# Fitting a nanobody to a ribosomal protein L7Ae-like protein

The chemical problem at this site was one of mixed demands. On the target, a ribosomal protein L7Ae-like protein from Bacillales, a helix and neighbouring strands presented hydrophobic side chains among lysines, amides and exposed backbone. A binder had to cover the greasy parts without stranding the polar ones.

Target sequence: MSYEKVKQAKHLSIGLKQTLKAIEQNLAQEIIIAKDADKRLTSKVIQFGAEKNLIVTYVDSMKQLGKASGIEVGAAAVAILKD

Starting nanobody (VHH): EVQLVESGGGLVQAGGSLRLSCAASGFTSPPSQMTWYRQAPGKEREWVAAILELDETAYADSVKGRFTISRDNSKNTVYLQMNSLKPEDTAVYYCNVQFLDSSGIRHNYWGQGTQVTVSS

In silico complex, binder last:
Amino acid sequence: MSYEKVKQAKHLSIGLKQTLKAIEQNLAQEIIIAKDADKRLTSKVIQFGAEKNLIVTYVDSMKQLGKASGIEVGAAAVAILKD
Amino acid sequence: EVQLVESGGGLVQAGGSLRLSCAASGFTSPPSQMTWYRQAPGKEREWVAAILELDETAYADSVKGRFTISRDNSKNTVYLQMNSLKPEDTAVYYCNVQFLDSSGIRHNYWGQGTQVTVSS
């Protein structure tokens, strides 16, 4: 479900730093985090998302999230951006 | 329909403790994201703590180490244990619940709030 939403998204921010930037700039509408990512790194994404009252959803793996995002490496987090 | 009922607020002296509860009902599945916010008079509402679908928790810096969020999925209830309370914690505390339905649509619900007053 969430992998398909990422594949179909018109605009994404891919990766931890880019997701945090998108949240800070009010560009994000939904946040996706990989379950196998380092919790210490993803905790900031959760905090920033909650501060903006954004929903956070989980997917199983960084590898699959990266693939769904169209990159050849894993992604710990992705933001689906507002149109 | 979804209903959120906060309880546990009250008047307490600085250094004291309170435990807030938010009972959620009417969900088709367990709530995935439950969050506490607070709003002091004349101020913007601020985020306090969140618990997500993997029981991952996050806290605002101002409450970290003093507040603990938890939940009981069998009761669809989220708790906020507030220790070492300060006058600055005085606010109306709001429960917030979010989930995505089977069609992928975001639902976002707010409780009515419970007053916490910390006297010096």
């Amino acid at each position: 479900m969430s992998y398909e939403k990422v594949k179909q998204a018109k605009h994404l921010s891919i990766g931890l730093k880019q997701t945090l930037k998108a949240i800070e700039q009010n560009l994000a509408q939904e946040i996706i985090i990989a379950k196998d990512a380092d919790k210490r790194l993803t905790s900031k994404v959760i905090q920033f998302g909650a501060e903006k009252n954004l929903i956070v959803t989980y997917v199983d793996s960084m590898k699959q999230l990266g693939k769904a995002s169209g990159i050849e490496v894993g992604a710990a987090a992705v933001a689906i951006l507002k149109d | 329909e979804v209903q959120l009922v906060e309880s546990g607020g009250g008047l307490v002296q600085a250094g004291g403790s309170l435990r807030l509860s938010c009972a959620a009902s009417g969900f088709t599945s367990p709530p995935s994201q439950m969050t506490w916010y607070r709003q002091a008079p004349g101020k913007e509402r601020e985020w306090v703590a969140a618990i997500l679908e993997l029981d991952e928790t996050a806290y605002a810096d101002s409450v970290k180490g003093r507040f603990t969020i938890s939940r009981d999925n069998s009761k669809n209830t989220v708790y906020l244990q507030m220790n070492s309370l300060k006058p600055e914690d005085t606010a109306v505390y709001y429960c917030n619940v979010q989930f995505l339905d089977s069609s992928g649509i975001r639902h976002n619900y707010w409780g009515q709030g419970t007053q916490v007053t910390v006297s010096s």

All structures and binding effects here were computed and would need confirming at the bench. Numbering runs sequentially along each chain, without an antibody scheme. Substitutions always refer to the binder, and each mutant was compared with its parent, the best design up to that point.

## CDR2 and the base of CDR3

Adding E56Y to the binder was predicted to weaken binding. This CDR2 glutamate had lain against target K39, I46 and Y58, forming a salt bridge with K39. Tyrosine touched the same residues but lacked the charge, which probably explained the loss. The starting design remained the parent.

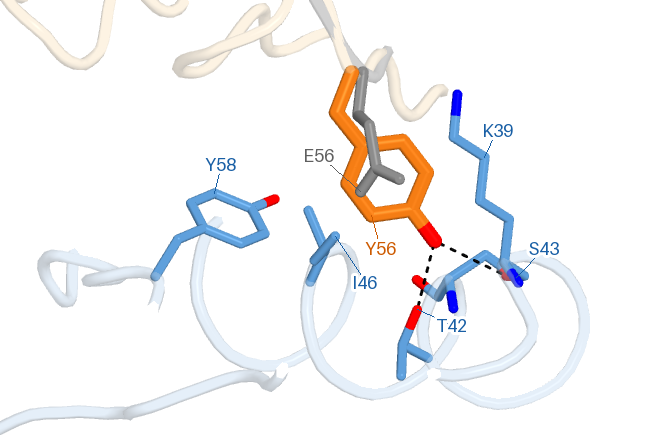
E56Y beside target K39, I46 and Y58, with the old side chain gray, the new one orange and target residues blue. Each close-up shows one of several predicted models, with close polar atoms joined by dashes; the text follows the consensus of the predictions, so the two can differ.

For N96T, at the base of CDR3, computed binding stayed put. Threonine lost the hydrogen bond to target N53, as did framework Y37, while binder W47 and Y59 gained bonds to the target helix. These shifts may have cancelled out, and the substitution was not kept.

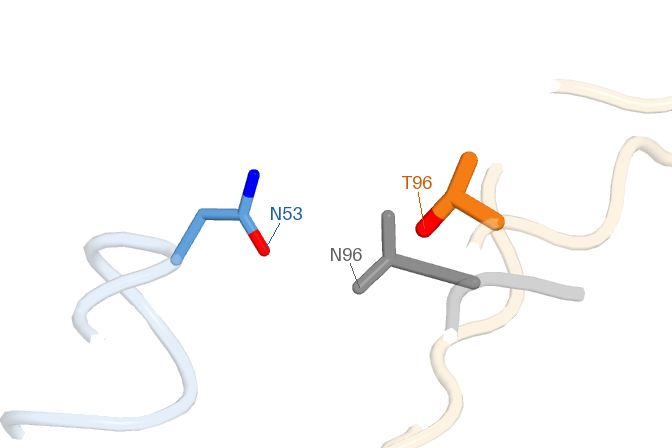
N96T beside target N53.

With L52F in CDR2, predicted binding held steady. Phenylalanine covered the same hydrophobic patch as leucine, made of target I46, V56 and Y58. The larger ring found no new partner, and leucine stayed.

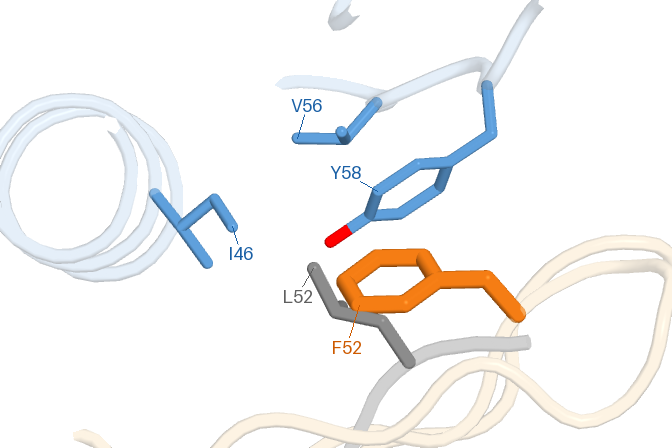
L52F beside target I46, V56 and Y58.

## CDR3 and the end of CDR2

When G104R was introduced into CDR3, modelled binding was about the same. Arginine retained the backbone hydrogen bond to target K5, touched M1 and hydrogen-bonded to S2. Contacts with a potentially mobile chain end may have been worth little, and the parent was unchanged.

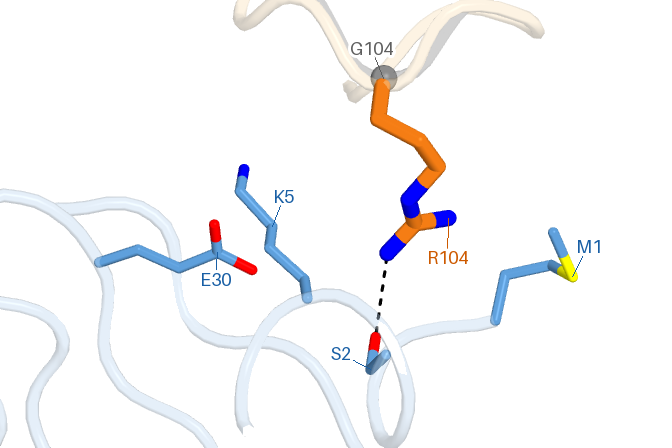
G104R with target M1, S2, K5 and E30.

Putting N96D into the binder was expected to make binding much weaker. The hydrogen bond to target N53 faded to a glancing contact, and binder Q33 and Y37 lost bonds to the target backbone. Since threonine had given up the N53 bond harmlessly, the likelier culprit was a negative charge in a partly buried spot. The mutant was discarded.

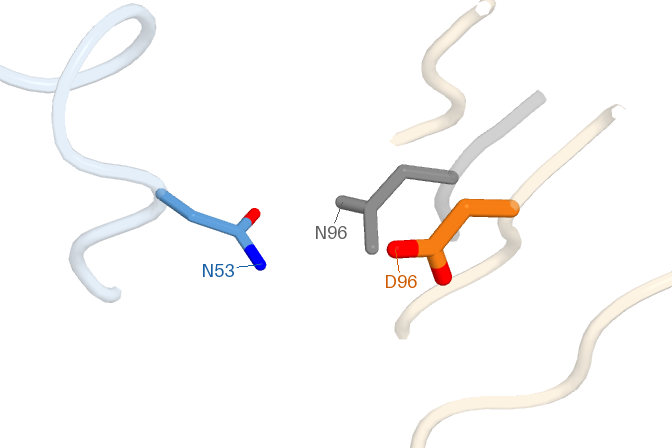
N96D beside target N53.

For Y59S, at the end of CDR2, predicted binding hardly moved. Tyrosine had only grazed target Q47, and serine made no lasting contact, so little was apparently at stake. It was not adopted.

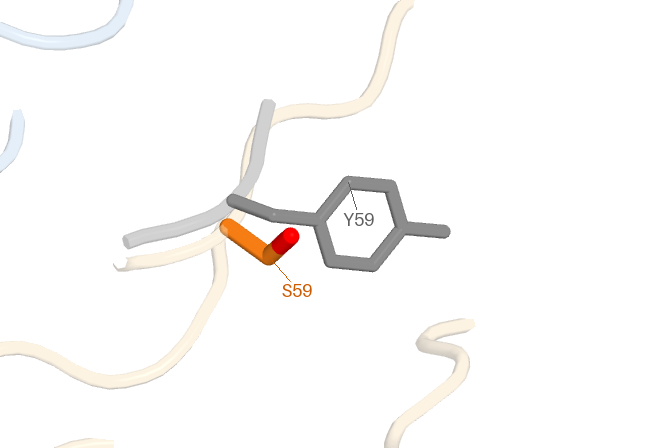
Y59S, with no target residue close enough to draw.

With Y59Q, computed binding likewise held steady. The longer polar side chain also found no stable partner, suggesting a peripheral position. Tyrosine stayed.

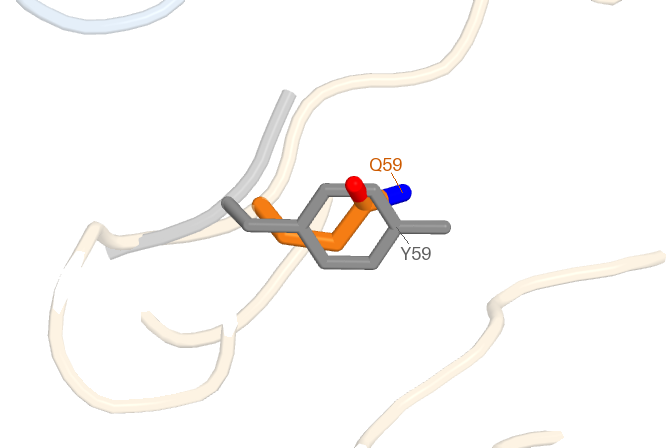
Y59Q, with no target residue within drawing range.

When L100Q entered CDR3, binding was predicted to stay about the same. Leucine had rested on target I55 and T57, whereas glutamine hydrogen-bonded to K5. This looked like an even trade of hydrophobic for polar contact, and it was not carried forward.

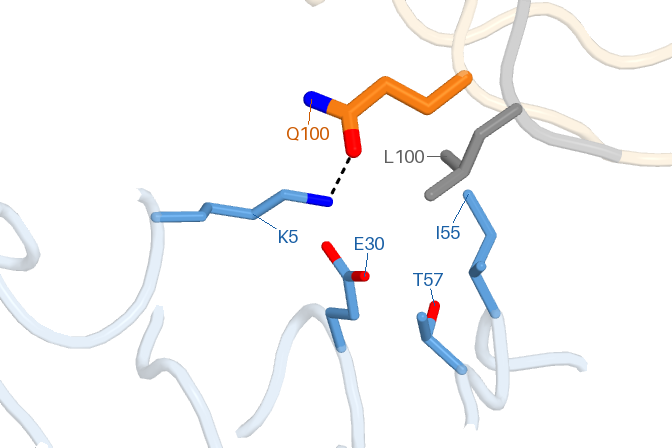
L100Q with target K5, E30, I55 and T57.

Adding Q98N to CDR3 was predicted to tighten binding. Like glutamine, asparagine hydrogen-bonded to the backbone of target N53 and lay against I55. A shorter, less flexible side chain may have held that arrangement more cheaply, but the contacts did not settle the matter: the accompanying shifts along the target helix had also appeared with L100Q. This mutant became the parent.

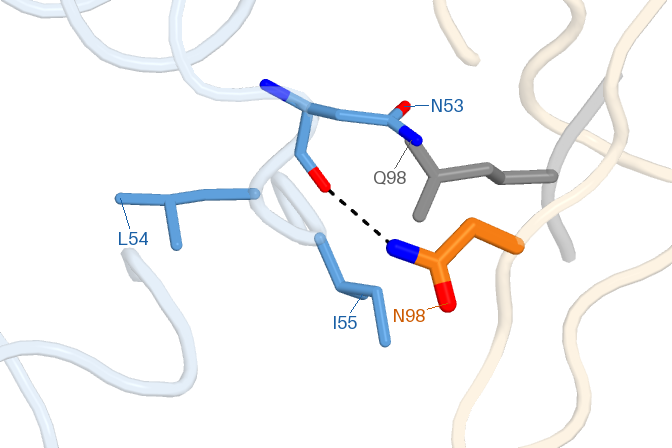
Q98N beside target N53, L54 and I55.

## Around target Y58 and I55

For L54N in CDR2, computed binding dropped sharply. Leucine had spanned target K35 and Y58, while asparagine touched only Y58. The lysine's hydrocarbon stem and the aromatic ring probably suited a nonpolar partner better than a small amide. Leucine was retained.

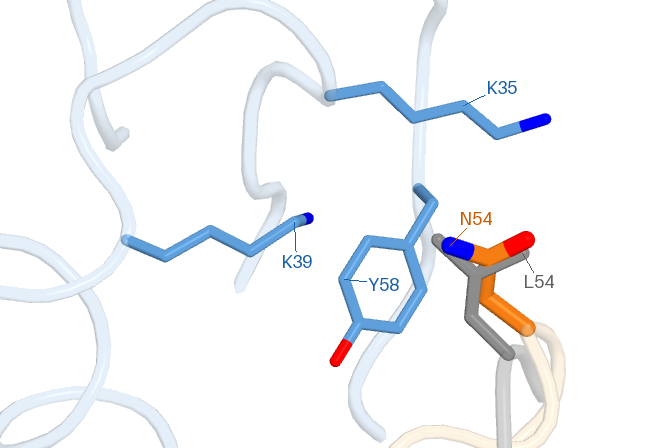
L54N with target K35, K39 and Y58.

With L52Y and L100F together, predicted binding improved. In this parent, binder L52 had touched only target V56. Tyrosine also reached I46, A50 and Y58 and hydrogen-bonded to the A50 backbone, while binder F100 kept the contact with target I55 and added E30. Both rings plausibly covered more surface, but neither substitution was tested alone, so the credit could not be divided. The double mutant became the parent.

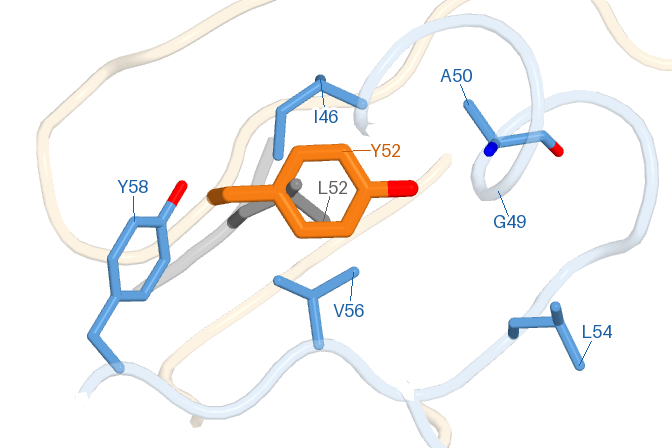
L52Y, from the double mutant, with target I46, G49, A50, L54, V56 and Y58.

When L54N and T57Y were introduced into CDR2, modelled binding weakened. Asparagine lost target Y58 and only skimmed K35, while tyrosine 57 gave up threonine's faint contact with target I46. The earlier L54N result made that substitution the main suspect, though the effect of T57Y was not isolated. Neither was kept.

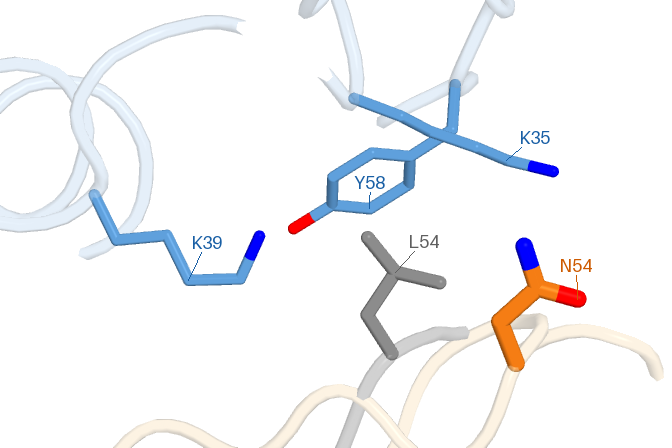
L54N, from the pair with T57Y, near target K35, K39 and Y58.

Adding L54Y was expected to leave binding no different. Tyrosine preserved the contacts with target K35 and Y58 and extended to V59 and D60. Covering the original pair seemed to matter more than reaching beyond it, and leucine stayed.

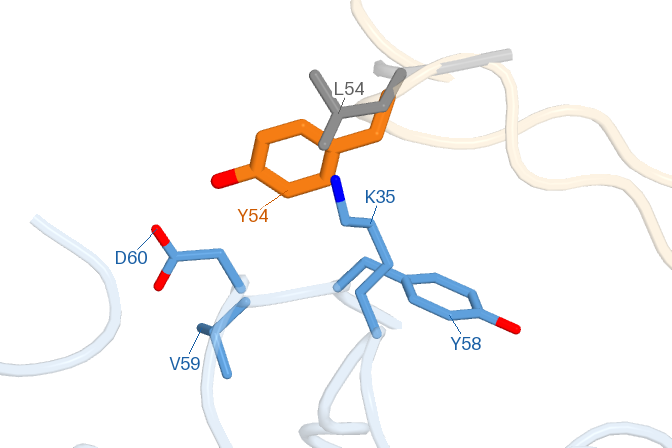
L54Y with target K35, Y58, V59 and D60, the old binder overlaid on the new pose.

For F100S, predicted binding went down. Serine still touched target I55 and gained a hydrogen bond to K5, but lost E30, and binder N96 let go of target N53. Glutamine had been an adequate replacement for leucine here, so lost bulk seemed a better explanation than polarity alone. Phenylalanine was retained.

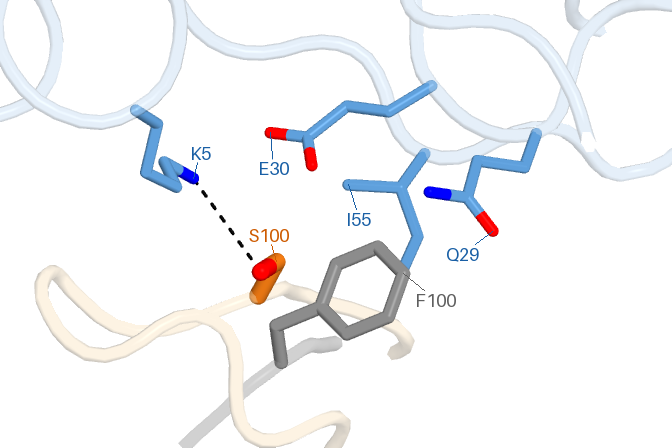
F100S with target K5, Q29, E30 and I55.

## CDR2 and the target lysines

With L54V and A58S together, computed binding weakened. Valine lost target Y58 and scarcely reached K35, while serine traded alanine's contact with target Q47 for a brush against I46. Valine may have been too short despite being hydrophobic, but either substitution could have contributed. The parent stood.

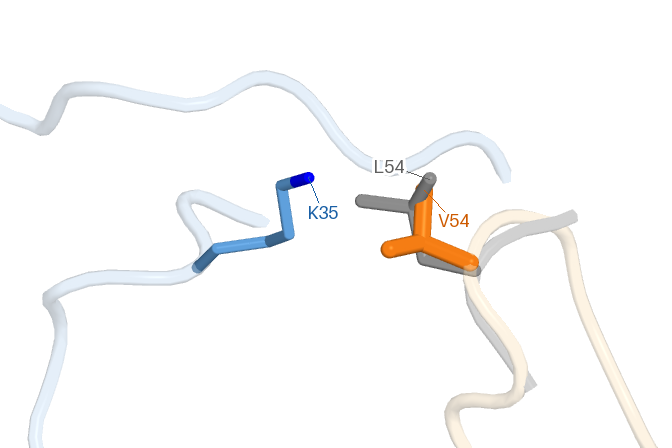
L54V, from the pair with A58S, near target K35, the old binder overlaid on the new pose.

When E56G was introduced, binding was predicted to weaken greatly. In this parent, glutamate had lain against target K39 and Y58 and hydrogen-bonded to Y58. Glycine kept only a trace of the Y58 contact and may also have loosened the loop. Together with E56Y, this suggested that both reach and the carboxylate mattered, and glutamate stayed.

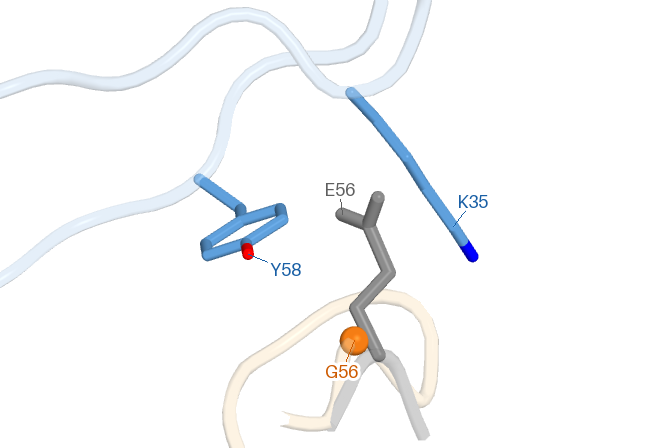
E56G near target K35 and Y58, the old binder overlaid on the new pose.

Adding E53N to CDR2 was predicted to make binding tighter. Glutamate had formed a salt bridge with target K35 and touched Y58. Asparagine gave up the bridge but stayed against Y58 and hydrogen-bonded to its backbone, while binder L54 gained a backbone hydrogen bond to K35 and a contact with V59. The amide probably seated the loop better on the strand, with binder E56 now pairing with K35. The substitution was kept.

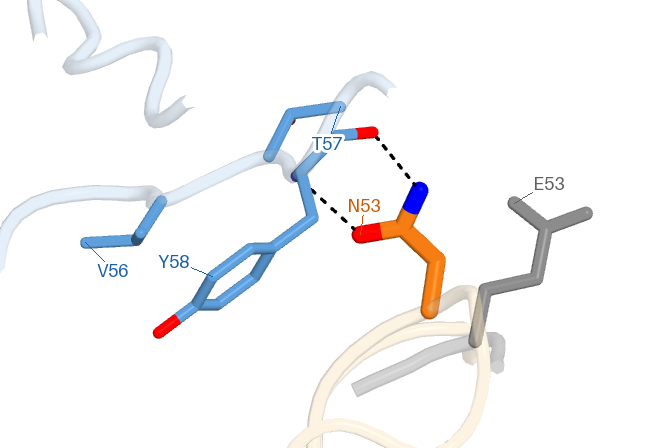
E53N with target V56, T57 and Y58, the old binder overlaid on the new pose.

## The whole interface

The best design carried L52Y, E53N, Q98N and L100F. It was predicted to bind far better than the starting nanobody, with a confidently modelled interface.

Final sequence: EVQLVESGGGLVQAGGSLRLSCAASGFTSPPSQMTWYRQAPGKEREWVAAIYNLDETAYADSVKGRFTISRDNSKNTVYLQMNSLKPEDTAVYYCNVNFFDSSGIRHNYWGQGTQVTVSS

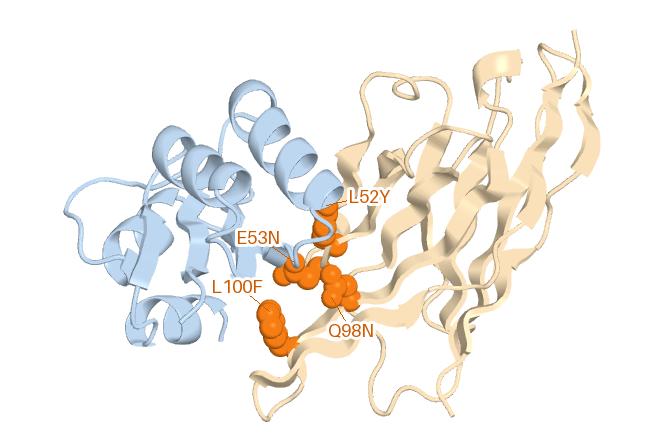
The final complex, with the target pale blue, the binder pale orange and side chains differing from the start as orange spheres.

## What the target wanted

The predictions favored a CDR2 wrapped around target Y58. That meant a large hydrophobic side chain at binder position 52 over target I46, V56 and Y58, and asparagine at 53 to bond with the strand backbone. Position 54 needed enough nonpolar reach to span target K35 and Y58, as leucine or tyrosine had, and position 56 suited a glutamate facing K35 and K39.

On the CDR3 side, they favored neutral amides at binder positions 96 and 98 around target N53, which also took hydrogen bonds from binder Y37, R106 and N108. A bulky residue at 100, phenylalanine in the best design, covered target Q29, E30 and I55. Binder W47 against the helix and Q33 on the V56 backbone completed the interface, though neither was varied.

The predictions argued against aspartate at binder position 96, short side chains at 54 or 100, and giving up the glutamate at 56. The substitutions tried at 59 and 104 made little computed difference, and extra contacts alone were no guarantee of a predicted gain.